The target is a glucose-6-phosphate isomerase family protein from Methanomicrobiaceae.

Target sequence: MHCVLANPDQSGDTPLYFMYRDLAFTAEDRAYLNEQSLRFDITVIPPGTVRGEYVKTKGHYHPLSPSGIGYPELYQVLAGEALYLLQRSDLRDVVAFMAKAGEFVLIPPGYGHVTINPGMETLVMANLISAGFASEYTFYKQMQGGAYYLMEVGGWVRNPAVPPIKGDPCGGGA

Starting minibinder sequence: DIKIYISEGFIIVFKFEENRKLSLKELIELFDLLSEQYDKLEKAFRKNGKISESDIEEVKEKLEKFSKKN

The predicted pose of the binder on its target:
Amino acid sequence: MHCVLANPDQSGDTPLYFMYRDLAFTAEDRAYLNEQSLRFDITVIPPGTVRGEYVKTKGHYHPLSPSGIGYPELYQVLAGEALYLLQRSDLRDVVAFMAKAGEFVLIPPGYGHVTINPGMETLVMANLISAGFASEYTFYKQMQGGAYYLMEVGGWVRNPAVPPIKGDPCGGGA
Amino acid sequence: DIKIYISEGFIIVFKFEENRKLSLKELIELFDLLSEQYDKLEKAFRKNGKISESDIEEVKEKLEKFSKKN
Repeated sequence: MHCVLANPDQSGDTPLYFMYRDLAFTAEDRAYLNEQSLRFDITVIPPGTVRGEYVKTKGHYHPLSPSGIGYPELYQVLAGEALYLLQRSDLRDVVAFMAKAGEFVLIPPGYGHVTINPGMETLVMANLISAGFASEYTFYKQMQGGAYYLMEVGGWVRNPAVPPIKGDPCGGGA
Repeated sequence: DIKIYISEGFIIVFKFEENRKLSLKELIELFDLLSEQYDKLEKAFRKNGKISESDIEEVKEKLEKFSKKN
């Protein structure tokens, strides 16, 4: 978690956010998930910053299937506001956009994503994802995050460990 | 209200007109619907080099029909 921050100070042992994976609240819900080979997760991201950077998830990519097909992911924002920062695996595209409580987001295959809480309220979101693969965190760990950090003062800041991206570093998303 | 961000890929963001709480089964059905629509948009883009207004309207119509189911 701290390994993806702009300033990964080890003094912060408190969890930055909470992720509850592979949830099912009833046996019927478990049966639906199993039938479709899906997992249902809930993520809770408190508001605030760590050394000036807004709290965010670790970030991950989805692997390709053996046939080369990528996997999408569906998010539902349940409370607060989510800022999704997506980057293509080949780093030719970076897109940022907001989703608020009540909104749904389909994350396309081939993009890694980080969820940032830039607001003053706790962000709660749910997601559905295929159970047939493991998320790949290696890029984000090795590069100390994604292509950009979002600072409370100064806004978007390039991560110098990530190669420069052609075109608009922050797509035209709202 | 549906927003589709078109860059090197397609990002679909939407909210139902009525604030609905979905059961897990309904959320799974929504995921299947959206995944199917994404695949259609992707294929249309590969074939034609662009996404038409009618392609977007089809997604919108499918989501509206989904919203009206209970």

Every structure and binding outcome here is a computed prediction, and nothing has been measured.

## Design 1: Lys15→Pro

With Lys15→Pro, the binder likely ranks below the starting design, which remains the reference. Lys15 sits on the binder's second strand and rests against the target's Gly102 and Glu103, which proline only grazes. The binder's Ile12, Ile28 and Leu30 also lose some packing. Proline has no backbone NH and restricts the chain, so it may distort the strand beside Phe14, whose backbone pairs with the target's Phe104.

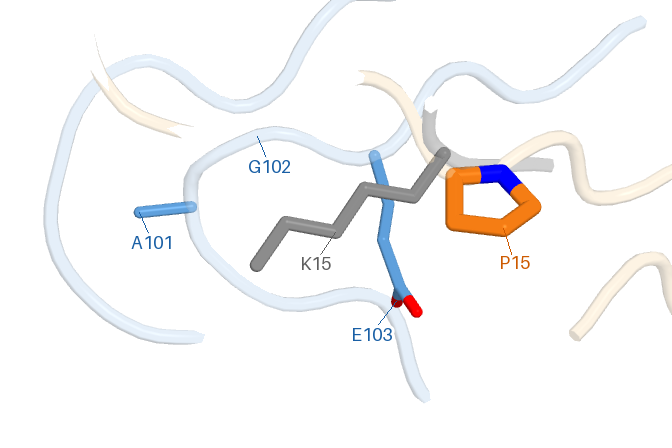
Lys15→Pro near the target's Ala101, Gly102 and Glu103, with the old side chain gray, the new one orange and target residues blue. Only one of the repeated predictions is pictured each time, with dashes for its possible hydrogen bonds; the text goes by what most predictions agree on, which may be fewer bonds.

## Design 2: Asp32→Asn

After Asp32→Asn, the modelled complex holds together about as well as before. Asp32, on the binder's first helix, lies at the fringe of the target's Gln36, and the neutral amide forms a hydrogen bond with it. Meanwhile, the binder's Tyr5 leaves the target's Gly173, and Phe31 leaves Leu106. A hydrogen bond at the rim may be worth little because water competes for it. The reference keeps Asp32.

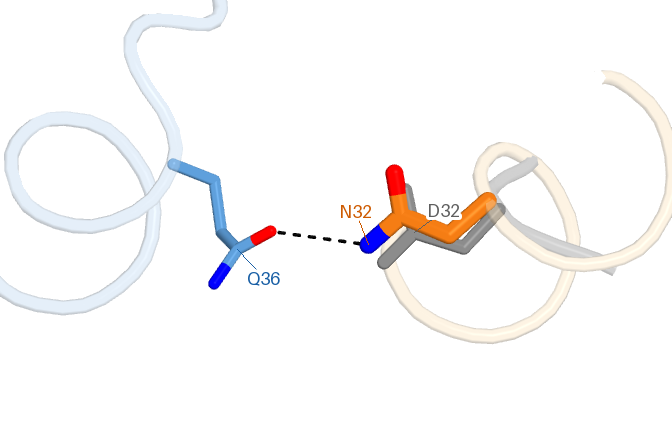
Asp32→Asn beside the target's Gln36.

## Design 3: Leu22→Arg

Here Leu22→Arg keeps predicted binding steady. Leu22, in the loop before the binder's first helix, lies against the target's Phe104, whereas arginine finds no lasting partner. The binder's Leu27 also loses its packing with the target's Phe40, Leu74 and Leu128. The contacts do not explain why these losses are tolerated. The swap is not carried forward.

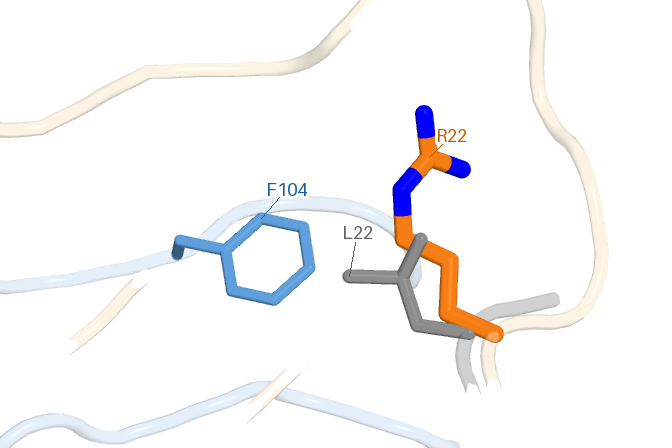
Leu22→Arg near the target's Phe104.

## Design 4: Tyr38→Ile

With Tyr38→Ile, the binder likely ranks alongside the reference. The tyrosine, on the binder's first helix, covers the target's Leu106, Pro108 and Pro109. Isoleucine keeps Leu106 and trades those prolines for Pro72. Elsewhere, the binder's Tyr5 loses packing and Glu8 loses its salt bridge to the target's Arg88. Either side chain appears to find enough nonpolar surface here, and Tyr38 stays.

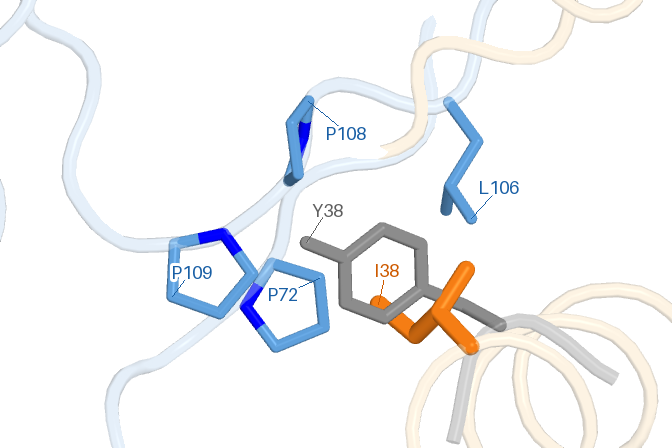
Tyr38→Ile among the target's Pro72, Leu106, Pro108 and Pro109.

## Design 5: Lys3→Ala

Lys3→Ala leaves the complex about as strong as before in the prediction. Neither residue at this position on the binder's first strand makes a consistent contact with the target, which probably explains the tolerance. The binder's Glu8 lets go of the target's Asp93, and Val13 of Val105, at no evident cost. The reference is unchanged.

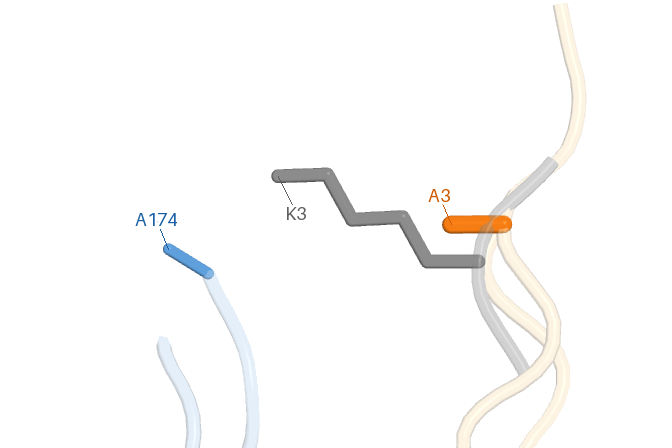
Lys3→Ala with the target's Ala174.

## Design 6: Glu8→Gln

Here Glu8→Gln holds computed binding level. Glu8, in the loop between the binder's first two strands, forms a salt bridge with the target's Arg88 and a backbone hydrogen bond to Asp93. Glutamine keeps the backbone bond and replaces the salt bridge with hydrogen bonds to Arg88 and the backbone of Arg92. The negative charge therefore seems dispensable, though removing it gains nothing, and Glu8 is retained.

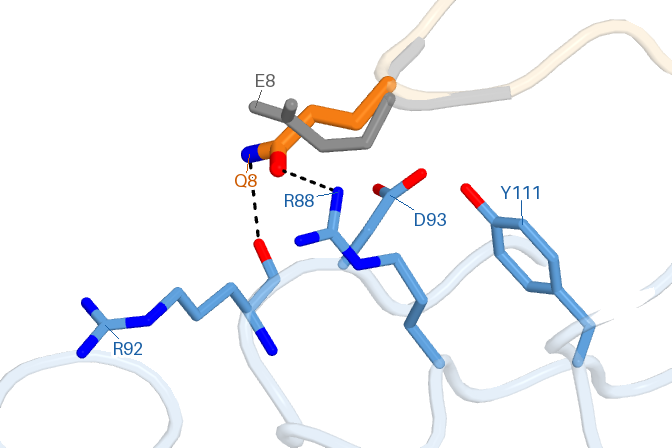
Glu8→Gln near the target's Arg88, Arg92, Asp93 and Tyr111.

## Design 7: Lys15→Ala

With Lys15→Ala, the binder likely ranks far above the reference. Alanine still touches the target's Glu103 but no longer reaches Gly102. The binder's Ile12 loses the target's Leu106, and Ile28 loses Leu33 and Gln36, so the contacts do not account for the gain. One inference that also fits the proline result is that this strand position prefers a small side chain on an ordinary backbone. This design becomes the reference.

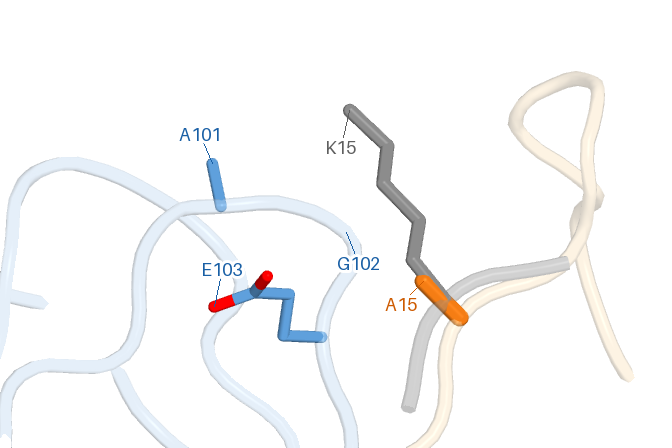
Lys15→Ala near the target's Ala101, Gly102 and Glu103.

## Design 8: Asp32→Phe

Owing to Asp32→Phe, the modelled complex weakens. Where aspartate only brushes the target's Gln36, the ring packs against both Gln36 and Leu38, so the added contact brings no benefit. Since asparagine is tolerated, this edge of the binder's helix may suit a small polar residue better than a bulky nonpolar one. The reference stays the Ala15 design.

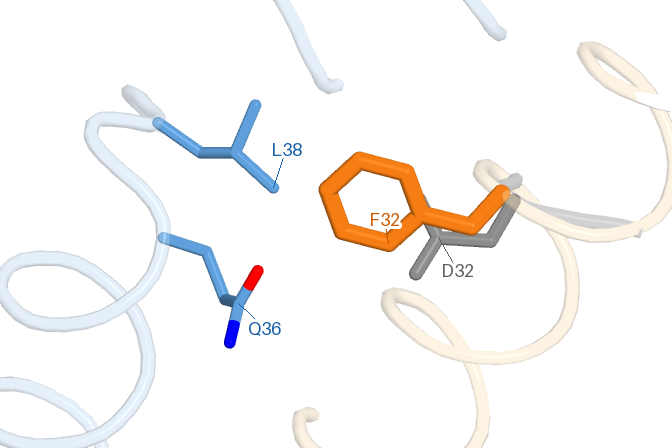
Asp32→Phe beside the target's Gln36 and Leu38.

## Design 9: Gly9→Arg

Here Gly9→Arg raises predicted binding. Glycine, in the loop before the binder's second strand, offers only a backbone hydrogen bond to the target's Tyr111. Arginine instead lies along Asp93, Val95 and Tyr111 and forms a salt bridge with Asp93. Its long nonpolar stem and charged tip plausibly match this mixed surface.

The binder's Ser7 and Glu8 give up their hydrogen bonds to Asp93, and Tyr5 leaves the target's Phe97, while Ile12, Phe14 and Ile28 gain packing. The new reference carries both Ala15 and Arg9.

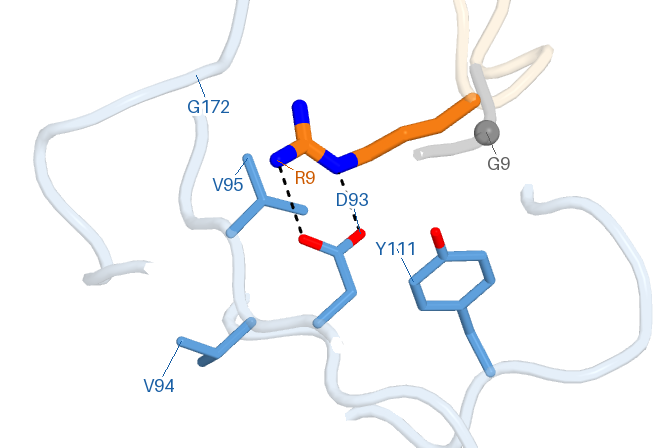
Gly9→Arg among the target's Asp93, Val94, Val95, Tyr111 and Gly172.

## Design 10: Ile11→Val

With Ile11→Val, the binder likely ranks far below the reference. Ile11 reaches from the binder's second strand to the target's Leu86, Phe97 and Pro108. Valine, one carbon shorter, misses Leu86. The binder's Arg9 also loses its salt bridge and its packing on the target's Val95, and new contacts from Ser7, Glu8 and Tyr38 do not compensate. Isoleucine's full length seems necessary to fill this hydrophobic patch and perhaps to position the neighbouring loop, so it stays.

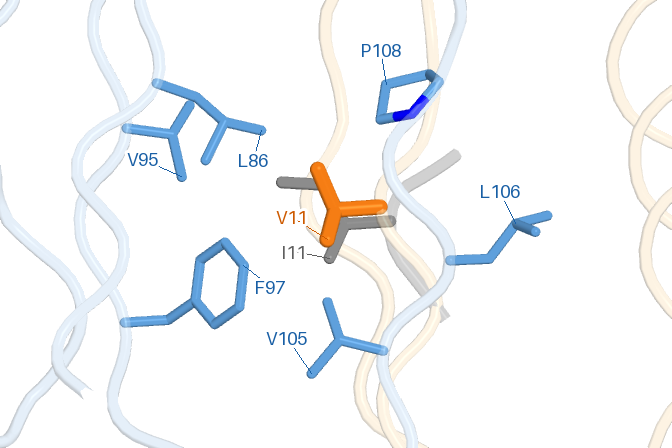
Ile11→Val among the target's Leu86, Val95, Phe97, Val105, Leu106 and Pro108.

## Design 11: Phe16→Tyr

Owing to Phe16→Tyr, the complex is predicted to weaken sharply. Phe16, just past the binder's second strand, leans on the target's Phe104. Tyrosine keeps that contact and adds a backbone hydrogen bond with it, but the binder's Leu30 and Leu34 both lose the target's Leu74. The hydroxyl may fit poorly in this nonpolar cluster and shift the helix. Phe16 is kept.

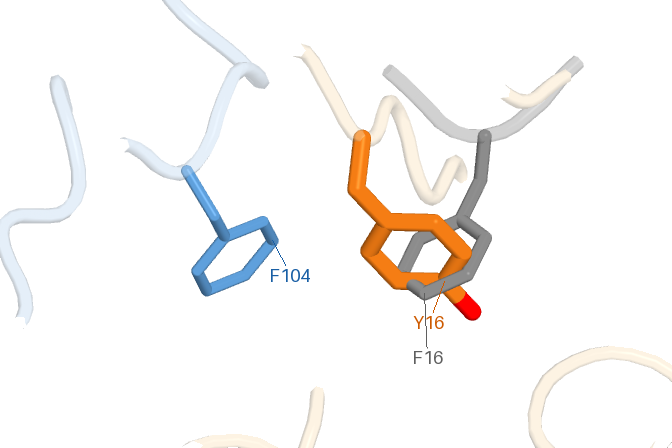
Phe16→Tyr beside the target's Phe104, with the old binder laid onto the new pose.

## Design 12: Phe14→Trp

Here Phe14→Trp lowers computed binding. Both residues pack against the target's Phe104 and pair with its backbone from the binder's second strand. The losses fall on the binder's helix, where Ile28 leaves the target's Leu33, and Leu30 and Leu34 leave Leu74. The larger ring may crowd the space between strand and helix. The reference stands.

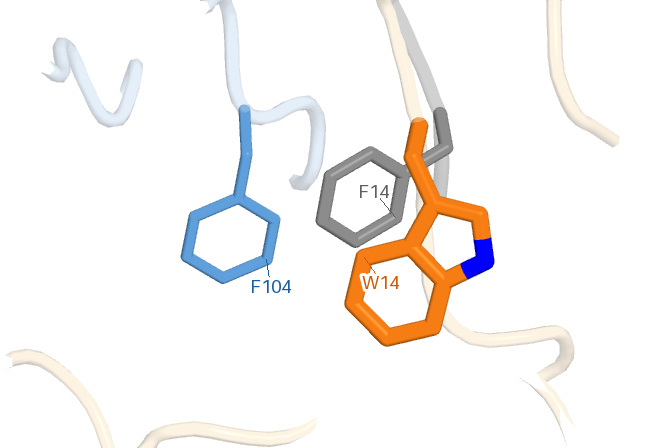
Phe14→Trp beside the target's Phe104.

## Design 13: Leu30→Ile

With Leu30→Ile, the binder likely ranks alongside the reference. Leu30, on the binder's first helix, contacts the target's Leu74 and Phe104, while isoleucine only skims Leu74. The binder's Leu34 loses Leu74 too, but Tyr5, Ser7 and Ile11 pick up contacts with the target's terminal Ala174. These may offset the losses, or the packing on Leu74 may not be decisive by itself. Leu30 remains.

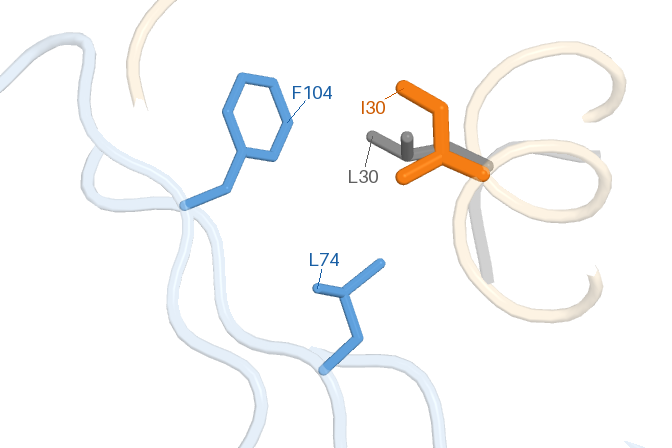
Leu30→Ile near the target's Leu74 and Phe104.

## Design 14: Phe14→Tyr

Owing to Phe14→Tyr, the modelled complex becomes much weaker. Tyrosine preserves the backbone pairing with the target's Phe104 but no longer packs against it. The binder's Arg9 loses its salt bridge and the target's Val95, and Ile28 loses Leu33, while Lys3, Tyr5 and Ser7 gain contacts. Together with the tryptophan result, this suggests a snug site that accepts neither extra bulk nor a polar group. The reference keeps Phe14.

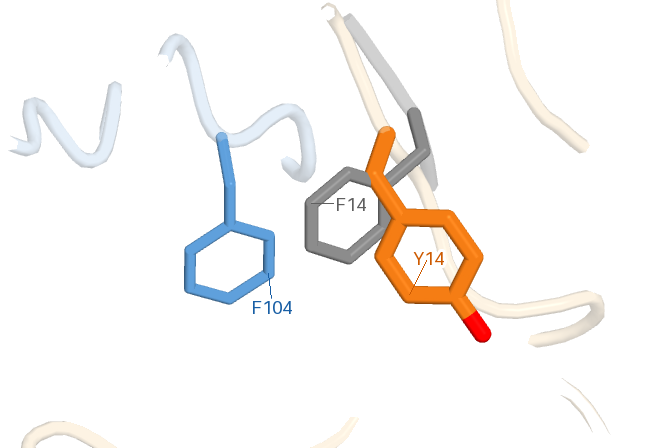
Phe14→Tyr beside the target's Phe104.

## Design 15: Arg9→Ala

Here Arg9→Ala reduces predicted binding. Alanine touches the target's Tyr111 and makes a backbone hydrogen bond to it, but gives up Val95 and the salt bridge to Asp93. The binder's Ile11, Ile12 and Val13 lose packing, despite new salt bridges from Lys3 and Glu8. Since both glycine and alanine trail arginine, its reach and charge probably supply the benefit. Arg9 stays.

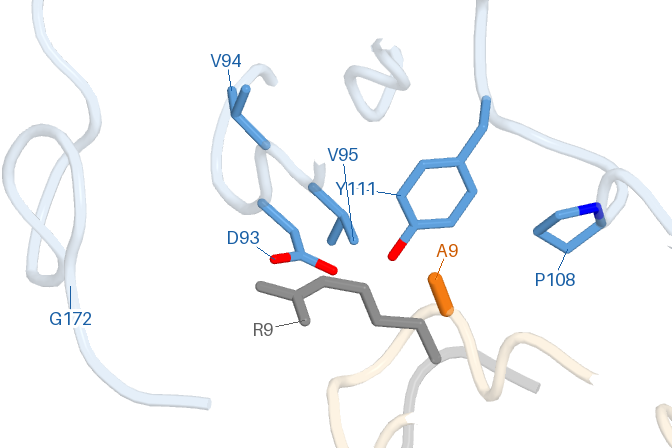
Arg9→Ala among the target's Asp93, Val94, Val95, Pro108, Tyr111 and Gly172.

## What the predictions favor

The best design overall is Design 9, carrying Gly9→Arg/Lys15→Ala. It is predicted to bind far better than the start, and its interface is modelled with confidence.

Final sequence: DIKIYISERFIIVFAFEENRKLSLKELIELFDLLSEQYDKLEKAFRKNGKISESDIEEVKEKLEKFSKKN

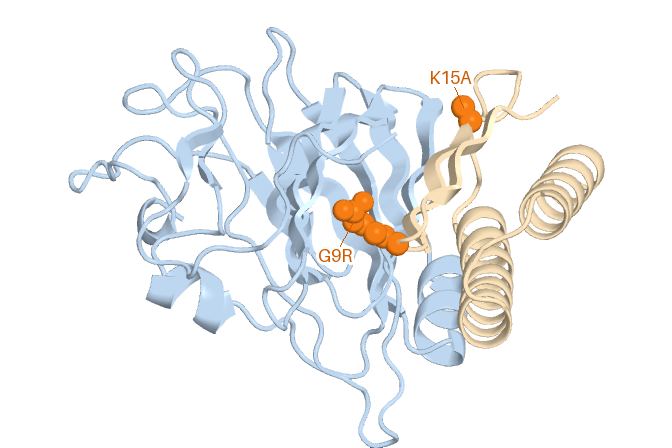
The whole final complex, with the target pale blue, the binder pale orange and the side chains that differ from the start as orange spheres.

The predictions favor a binder strand that pairs with the target's backbone at Phe104 and Leu106, beside a hydrophobic helix face. On that face, the binder's Leu24, Leu27, Ile28 and Phe31 cover a patch that includes the target's Leu33, Leu38, Phe40, Leu74 and Leu128, although none of these binder residues is itself swapped.

Along the binder's strand and its flanking loops, the preferred residues are arginine at 9 for the target's Asp93, isoleucine at 11 to reach Leu86, phenylalanines at 14 and 16 against Phe104, and a small alanine at 15. Binder positions 3, 8, 22, 30 and 38 tolerate the swaps tried, and 32 accepts either small polar residue.

The changes to avoid are proline at 15, shorter side chains at 9 or 11, tryptophan at 14, tyrosine at 14 or 16, and phenylalanine at 32. Even a single added hydroxyl or missing carbon in the strand's hydrophobic cluster can carry a large predicted cost.